The starting design is an 81-residue minibinder that lays two helices against its target, an HPt domain-containing protein from the Bacteroidota/Chlorobiota group.

Target sequence: MKLPEDPFIRELLPEFVDTWIQDIGAQFNALIEAKNWDDLYRFGHTLKGSCFQFGLDNIAAQGIELMGYAKEHDLDNAFKMGDILRNSFVEIKTELENNPDFK

Starting design: MDKPLREILKKAFKALKILAKMLYNFLKDEPEGPGPDSDDDDDDYYDDFPWYLKFLIRFFRRVMDKSRRRFFRELWREKRQ

A model of the two together, with the target as the first chain:
Amino acid sequence: MKLPEDPFIRELLPEFVDTWIQDIGAQFNALIEAKNWDDLYRFGHTLKGSCFQFGLDNIAAQGIELMGYAKEHDLDNAFKMGDILRNSFVEIKTELENNPDFK
Amino acid sequence: MDKPLREILKKAFKALKILAKMLYNFLKDEPEGPGPDSDDDDDDYYDDFPWYLKFLIRFFRRVMDKSRRRFFRELWREKRQ
Repeated sequence: MKLPEDPFIRELLPEFVDTWIQDIGAQFNALIEAKNWDDLYRFGHTLKGSCFQFGLDNIAAQGIELMGYAKEHDLDNAFKMGDILRNSFVEIKTELENNPDFK
Repeated sequence: MDKPLREILKKAFKALKILAKMLYNFLKDEPEGPGPDSDDDDDDYYDDFPWYLKFLIRFFRRVMDKSRRRFFRELWREKRQ
């Protein structure tokens, strides 16, 4: 996954990633179990907006997919997005840990 | 000395600039519906904004907590000298 080059964004990226990893772990499965389609849509919309701002267009697209699954009440695909999203942010976190500019 | 305070203020300004841009882009992305389909567009465009804001608050808090911890570490190190 391509990391953003903007120094402003790069400086804040570790906290941004950690915030999303925590939010996914704390909220996503509960929303799925409750079939809370409205909040799943809001979760995806927040992913879209925040990730576009941080230049993480791949994850923003995953947020758009989640919004669609929420509108269609597509439980199977919405459920699969939890691991996909978490793995995407963990991949970035690992890249940040290996990059001296972020240590 | 005021160096640690300047660093926390610089980080706060950087974070606020990012937050302002994220808010602006989120609001700008909202379509202006001069004649919205009420059945589809009734669904809470404004409710998405409070959820987005909650994320931004959690993110900003994490940024400021990191800067605050760094600030106090620098102060304690200087006091021991």

The binder's first helix runs past target F8, L12 and Q53. Its second sets aromatic side chains against target F16 and T46, flanked by salt bridges to target R42, D23 and E15. All structures and effects described here are predictions from a model, with no experiment behind them.

## Trial 1: D47 and D48

D47→Q and D48→E alter second-helix aspartates that pair with target R42; D48 also hydrogen-bonds to target H45. Predicted affinity falls. The hydrogen bond survives, but both new residues touch the arginine without a salt bridge, probably because glutamine lacks the charge and glutamate places it differently.

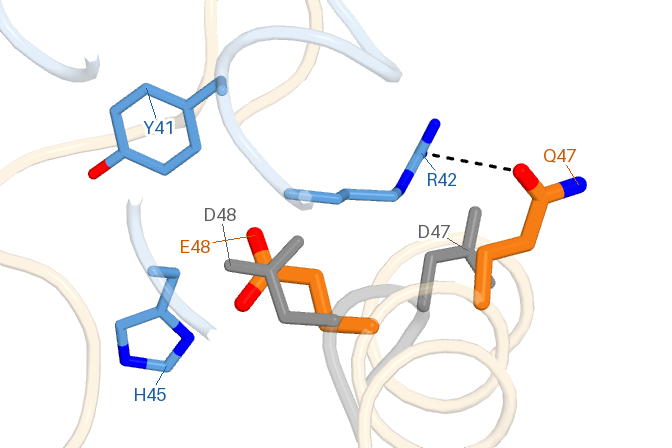
D47→Q and D48→E beside target Y41, R42 and H45, with old side chains gray, new ones orange and target residues blue. Here and below, any dashes link polar atoms that lie close in one sampled model; a bond that most other predictions lack is treated as absent in the text.

## Trial 2: K14, W51 and F55

K14→M changes a contact with target F8, W51→Y a ring against target R42 and F43, and F55→T a ring among target F16, W20 and T46. The combination is computed to be strongly unfavorable, and no reliable binding arrangement emerges. Lost hydrophobic bulk at position 55 is one possible cause.

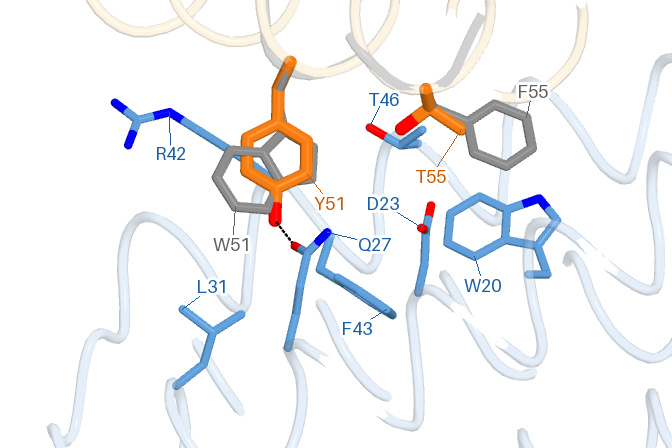
W51→Y and F55→T near target W20, R42, F43 and T46.

## Trial 3: F26, R62 and K66

F26→T, R62→M and K66→Q replace, respectively, a ring on target H45, a hydrogen-bond donor to target T19 and Q22, and a salt-bridge partner of target E15. The variant is predicted to bind more weakly. All these interactions fade or vanish, and gains such as a hydrogen bond from Q66 to target D18 apparently cannot compensate.

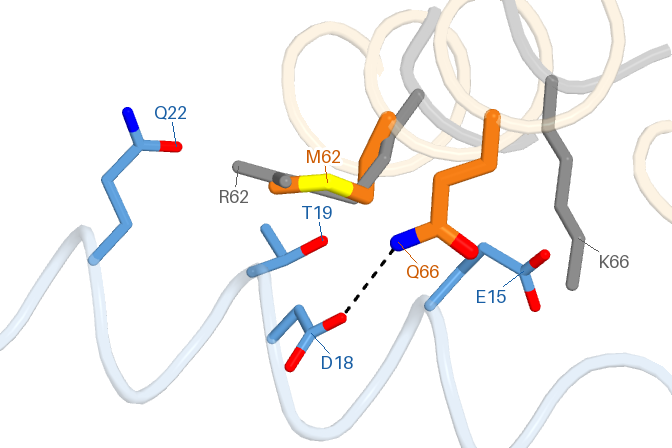
R62→M and K66→Q with target E15, D18, T19 and Q22.

## Trial 4: M22, F26 and D48

M22→F puts a ring where methionine meets target S50, Q53 and F54, while F26→V and D48→H change neighbors of target H45. Together they are predicted to destabilize the complex. The binder's placement is uncertain, though histidine would not be expected to keep the salt bridge to target R42.

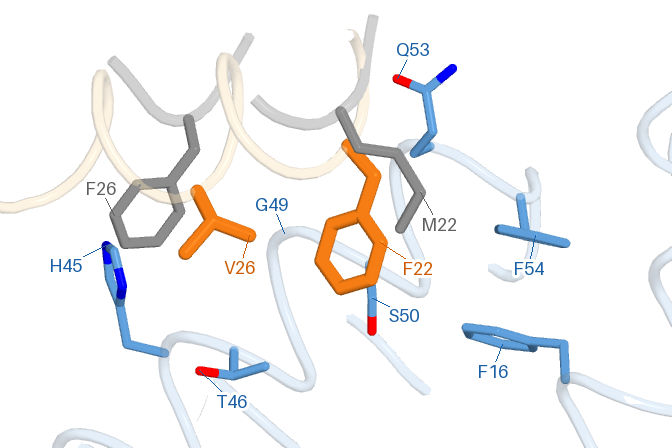
M22→F and F26→V near target H45, S50, Q53 and F54.

## Trial 5: I18 and K21

In the first helix, I18→L reshapes a side chain resting on target F8 and L12, and K21→R replaces one grazing target Q53. Predicted affinity rises, making this the current lead. L18 meets target F8, I9 and F54, while R21 only brushes the surface. Leucine may fit this hydrophobic patch better, although neither mutation is tested alone.

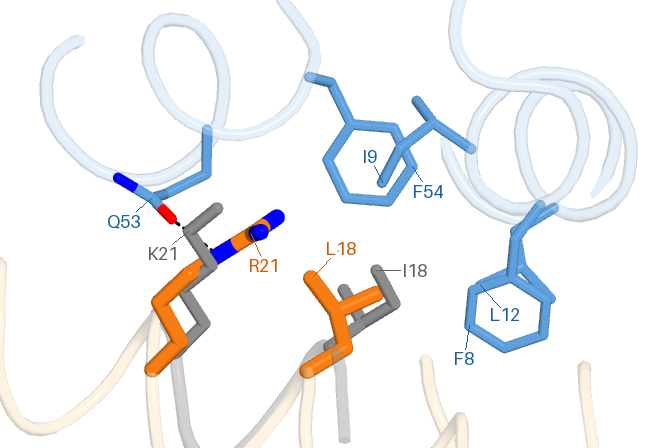
I18→L and K21→R with target F8, I9, L12, Q53 and F54.

## Trial 6: L18 and E32

L18→E places an acid at that same patch, and E32→L changes a loop residue skimming target Y41 and K71. The pair is predicted to be very harmful. No dependable pose results; a likely problem is the cost of burying a charge beside target F8 and F54.

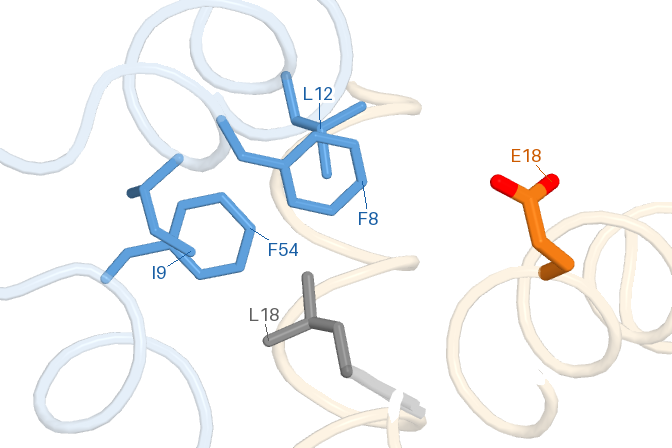
L18→E, laid onto the earlier pose, near target F8, I9, L12 and F54.

## Trial 7: L18, D48 and R62

L18→W enlarges the residue on target F8, D48→Q neutralizes a partner of target R42, and R62→Y replaces the donor to target T19 and Q22. Predicted affinity falls sharply. The contacts cannot be assigned with confidence, but crowding and lost polar interactions are both plausible.

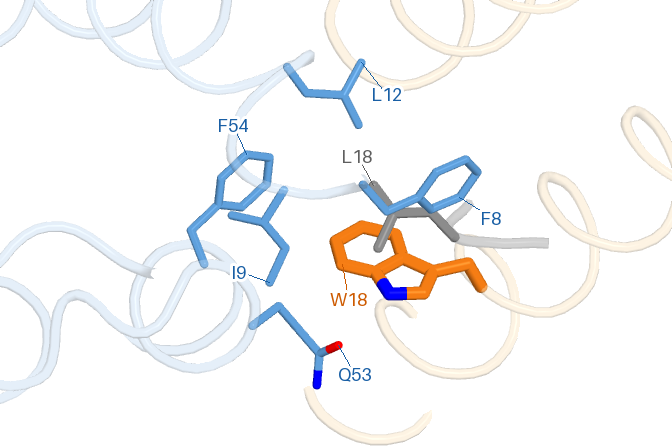
L18→W among target F8, I9, L12, Q53 and F54.

## Trial 8: D29, F49 and W51

D29→E lengthens a loop acid paired with target K48, F49→L changes a residue without steady target contact, and W51→V shrinks one covering target D39, R42, F43 and T46. The set is computed to be favorable, and all three join the current lead.

E29 keeps the salt bridge and both rests against and hydrogen-bonds to target H45, while V51 touches only target R42. Glutamate's extra reach may help, and the tryptophan's broad contact appears dispensable here.

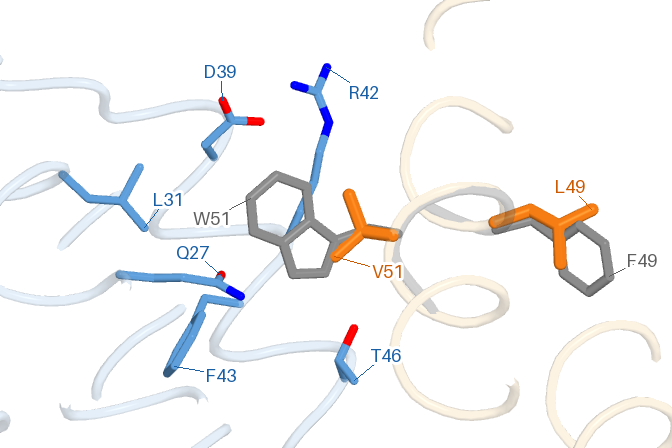
W51→V and F49→L with target D39, R42, F43 and T46.

## Trial 9: M22, E29 and F55

M22→F alters the contact with target Q53 and F54, E29→R reverses the charge facing target K48, and F55→M replaces the ring by target W20. This variant is predicted to bind far more weakly. It docks differently: F22 moves to target F8 and L12, M55 leaves target W20 and T46, and R29 lacks the salt bridge. Charge repulsion and altered packing could both contribute.

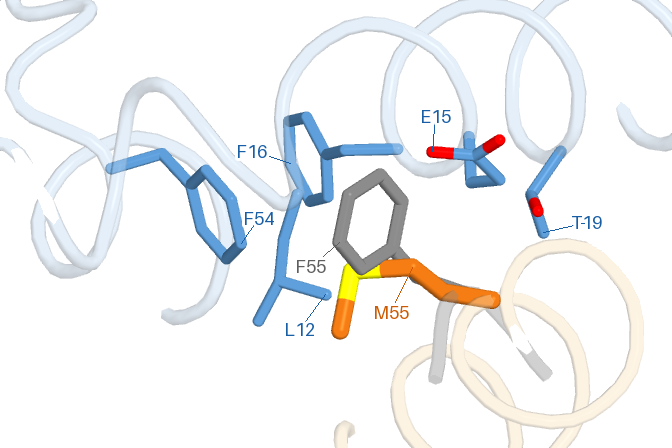
F55→M near target L12, E15, F16 and F54, with the old binder laid onto the new pose.

## Trial 10: F55 and F59

F55→E and F59→M replace rings one helical turn apart, both touching target F16. The mutations are predicted to destabilize the complex severely, leaving no trustworthy pose. A carboxylate is probably ill suited to the largely nonpolar surface around target F16 and W20.

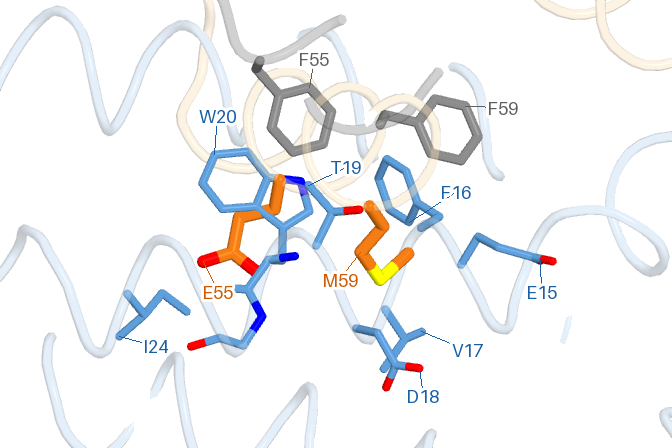
F55→E and F59→M, laid onto the earlier pose, near target F16, T19 and W20.

## Trial 11: F55 and R62

F55→T shrinks the residue against target W20 and T46, and R62→K exchanges the group bonding to target T19 and Q22. The result is computed to be highly unfavorable. The binder shifts, with T55 hydrogen-bonding to target T19 and K62 pairing with target E15. Even the first helix is affected, as L18 loses target F54, suggesting that one or both original residues help position the whole binder.

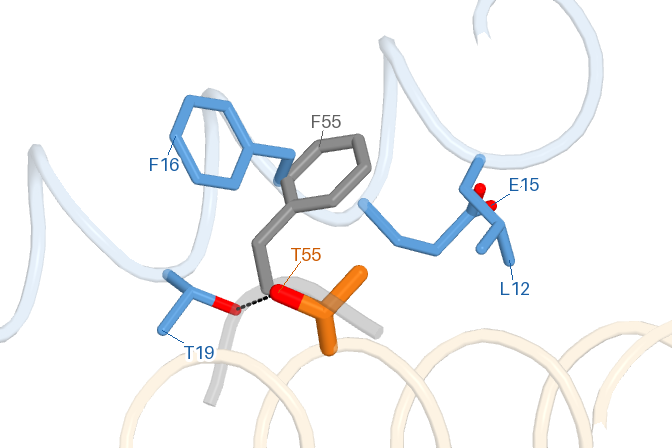
F55→T near target L12, E15, F16 and T19, with the old binder laid onto the new pose.

## Trial 12: F26 and R58

F26→L swaps the ring on target H45 for an aliphatic chain, and R58→I replaces the salt-bridge partner of target D23. Predicted affinity falls steeply. With no clear pose the cause stays open, though isoleucine cannot pair with an acid.

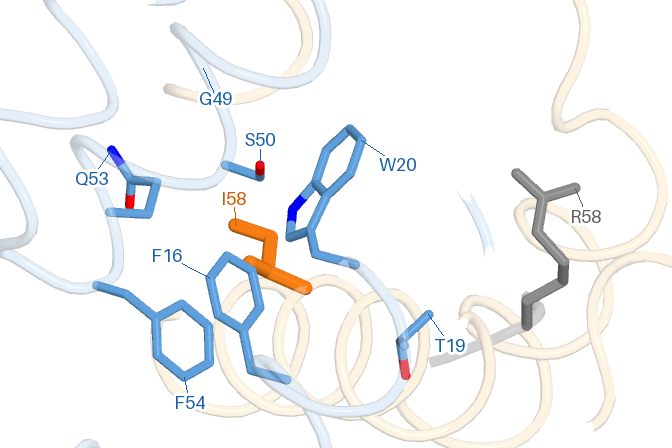
R58→I, laid onto the earlier pose, with target F16, T19, W20 and S50.

## Trial 13: D47 and F59

D47→Y replaces an acid paired with target R42, and F59→M a ring spanning target L12, E15, F16 and F54. The pair is predicted to be harmful. Y47 trades the salt bridge for a backbone hydrogen bond, and M59 retains only target F16 and F54. Either loss could explain the result.

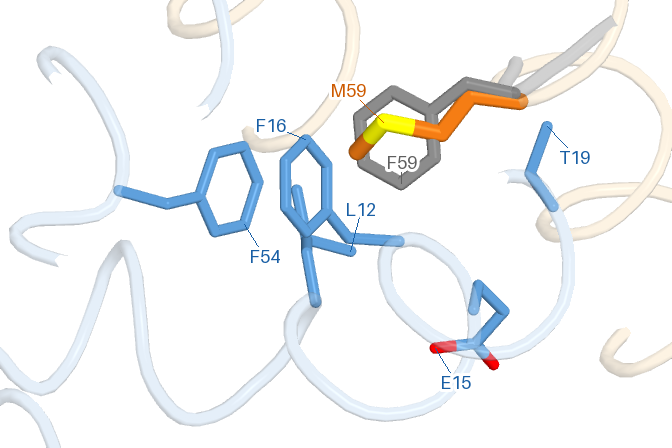
F59→M among target L12, E15, F16 and F54.

## Trial 14: P4 and K66

P4→I changes a first-helix residue with no lasting target contact, and K66→Y replaces the lysine paired with target E15. The variant is predicted to bind more tightly and becomes the current lead.

Y66 lies against target E15 and D18, hydrogen-bonding to the latter, while binder K11 and A15 gain contact with target L12 and binder F59 loses it. Tyrosine may help by combining packing with a hydrogen bond, and removing proline may steady the helix.

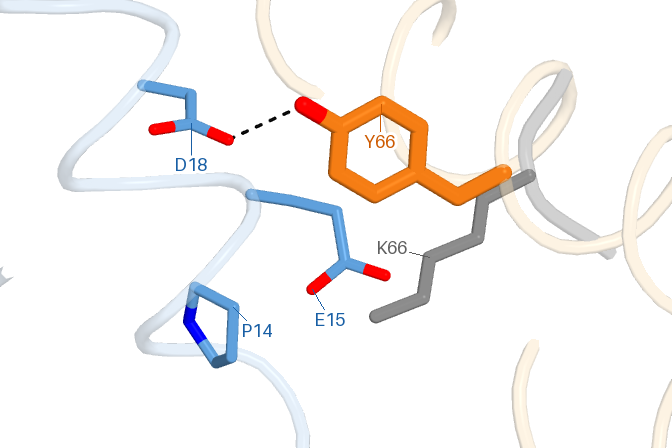
K66→Y beside target P14, E15 and D18.

## Trial 15: D47 and D48

D47→Q and D48→E are now applied to the current lead, where both aspartates pair with target R42. As before, the change is computed to be unfavorable. Packing remains, but the salt bridges and the hydrogen bond to target H45 disappear, suggesting that this site needs precisely placed charge.

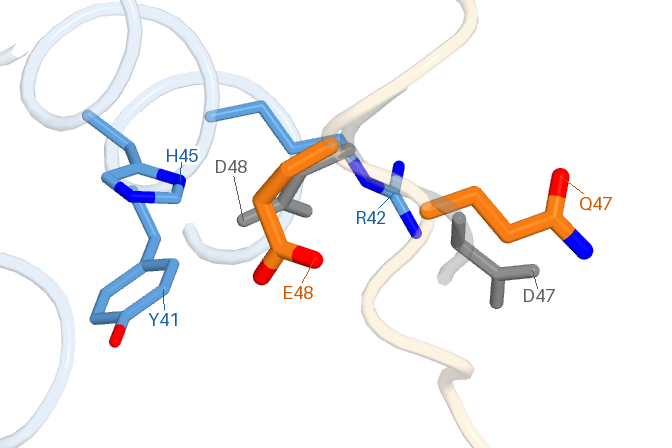
D47→Q and D48→E with target Y41, R42 and H45.

## Trial 16: L16 and D48

L16→R adds charge at a position without steady target contact, and D48→E lengthens the acid against target Y41, R42 and H45. Much weaker binding is predicted, with no reliable pose. The longer acid may fit poorly, or arginine may disturb the binder's own fold.

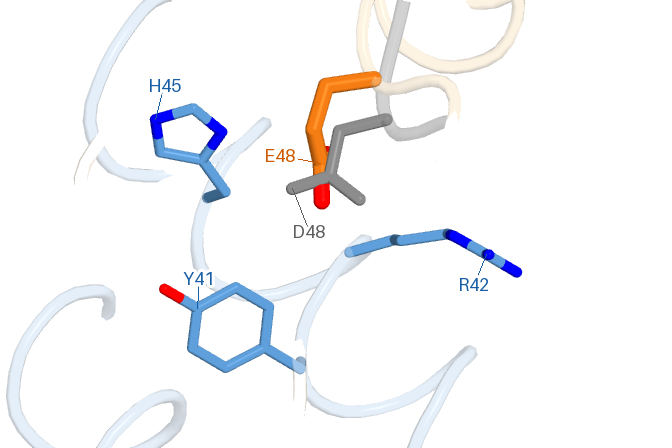
D48→E beside target Y41, R42 and H45.

## Trial 17: G33, D44 and D48

G33→A in the loop and D44→E in the second helix alter residues lacking steady target contact, while D48→E extends a partner of target R42. They are predicted to destabilize the complex greatly. No dependable contacts explain why; D48→E recurs in unfavorable variants, but never appears alone.

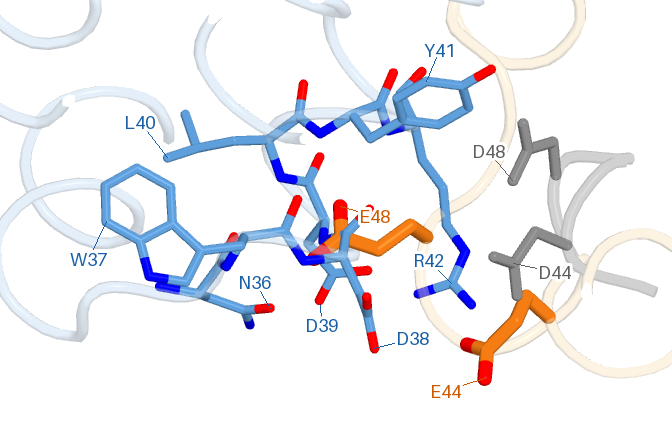
D48→E and D44→E, laid onto the earlier pose, near target D38, D39, Y41 and R42.

## The final design

The best design comes from trial 14 and carries P4→I, I18→L, K21→R, D29→E, F49→L, W51→V and K66→Y. It is predicted to bind far more tightly than the starting design, with a confidently modelled interface.

Final sequence: MDKILREILKKAFKALKLLARMLYNFLKEEPEGPGPDSDDDDDDYYDDLPVYLKFLIRFFRRVMDYSRRRFFRELWREKRQ

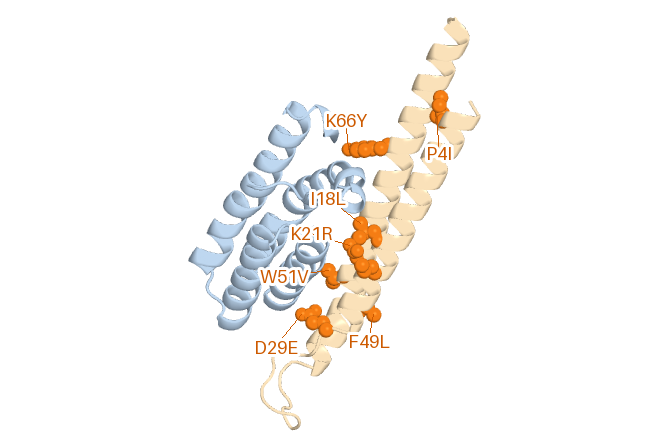
The final complex, with the target pale blue, the binder pale orange and side chains that differ from the start as orange spheres.

The predictions favor a hydrophobic center on the binder: leucine at 18 against target F8, I9, L12 and F54, methionine at 22 by target Q53 and F54, and phenylalanines at 55 and 59 around target F16. At the edges, they favor aspartates at 47 and 48 for target R42, phenylalanine at 26 for target H45, and glutamate at 29 for target H45 and K48. Arginines at 58 and 62 serve target D23, T19 and Q22, and tyrosine at 66 reaches target D18. Position 51 can be as small as valine.

Because the mutations come in groups, each preference is an inference. The predictions argue against charge or great bulk at binder position 18, replacing the rings at 55 and 59, reversing the charge at 29, and neutralizing or lengthening the acids that face target R42.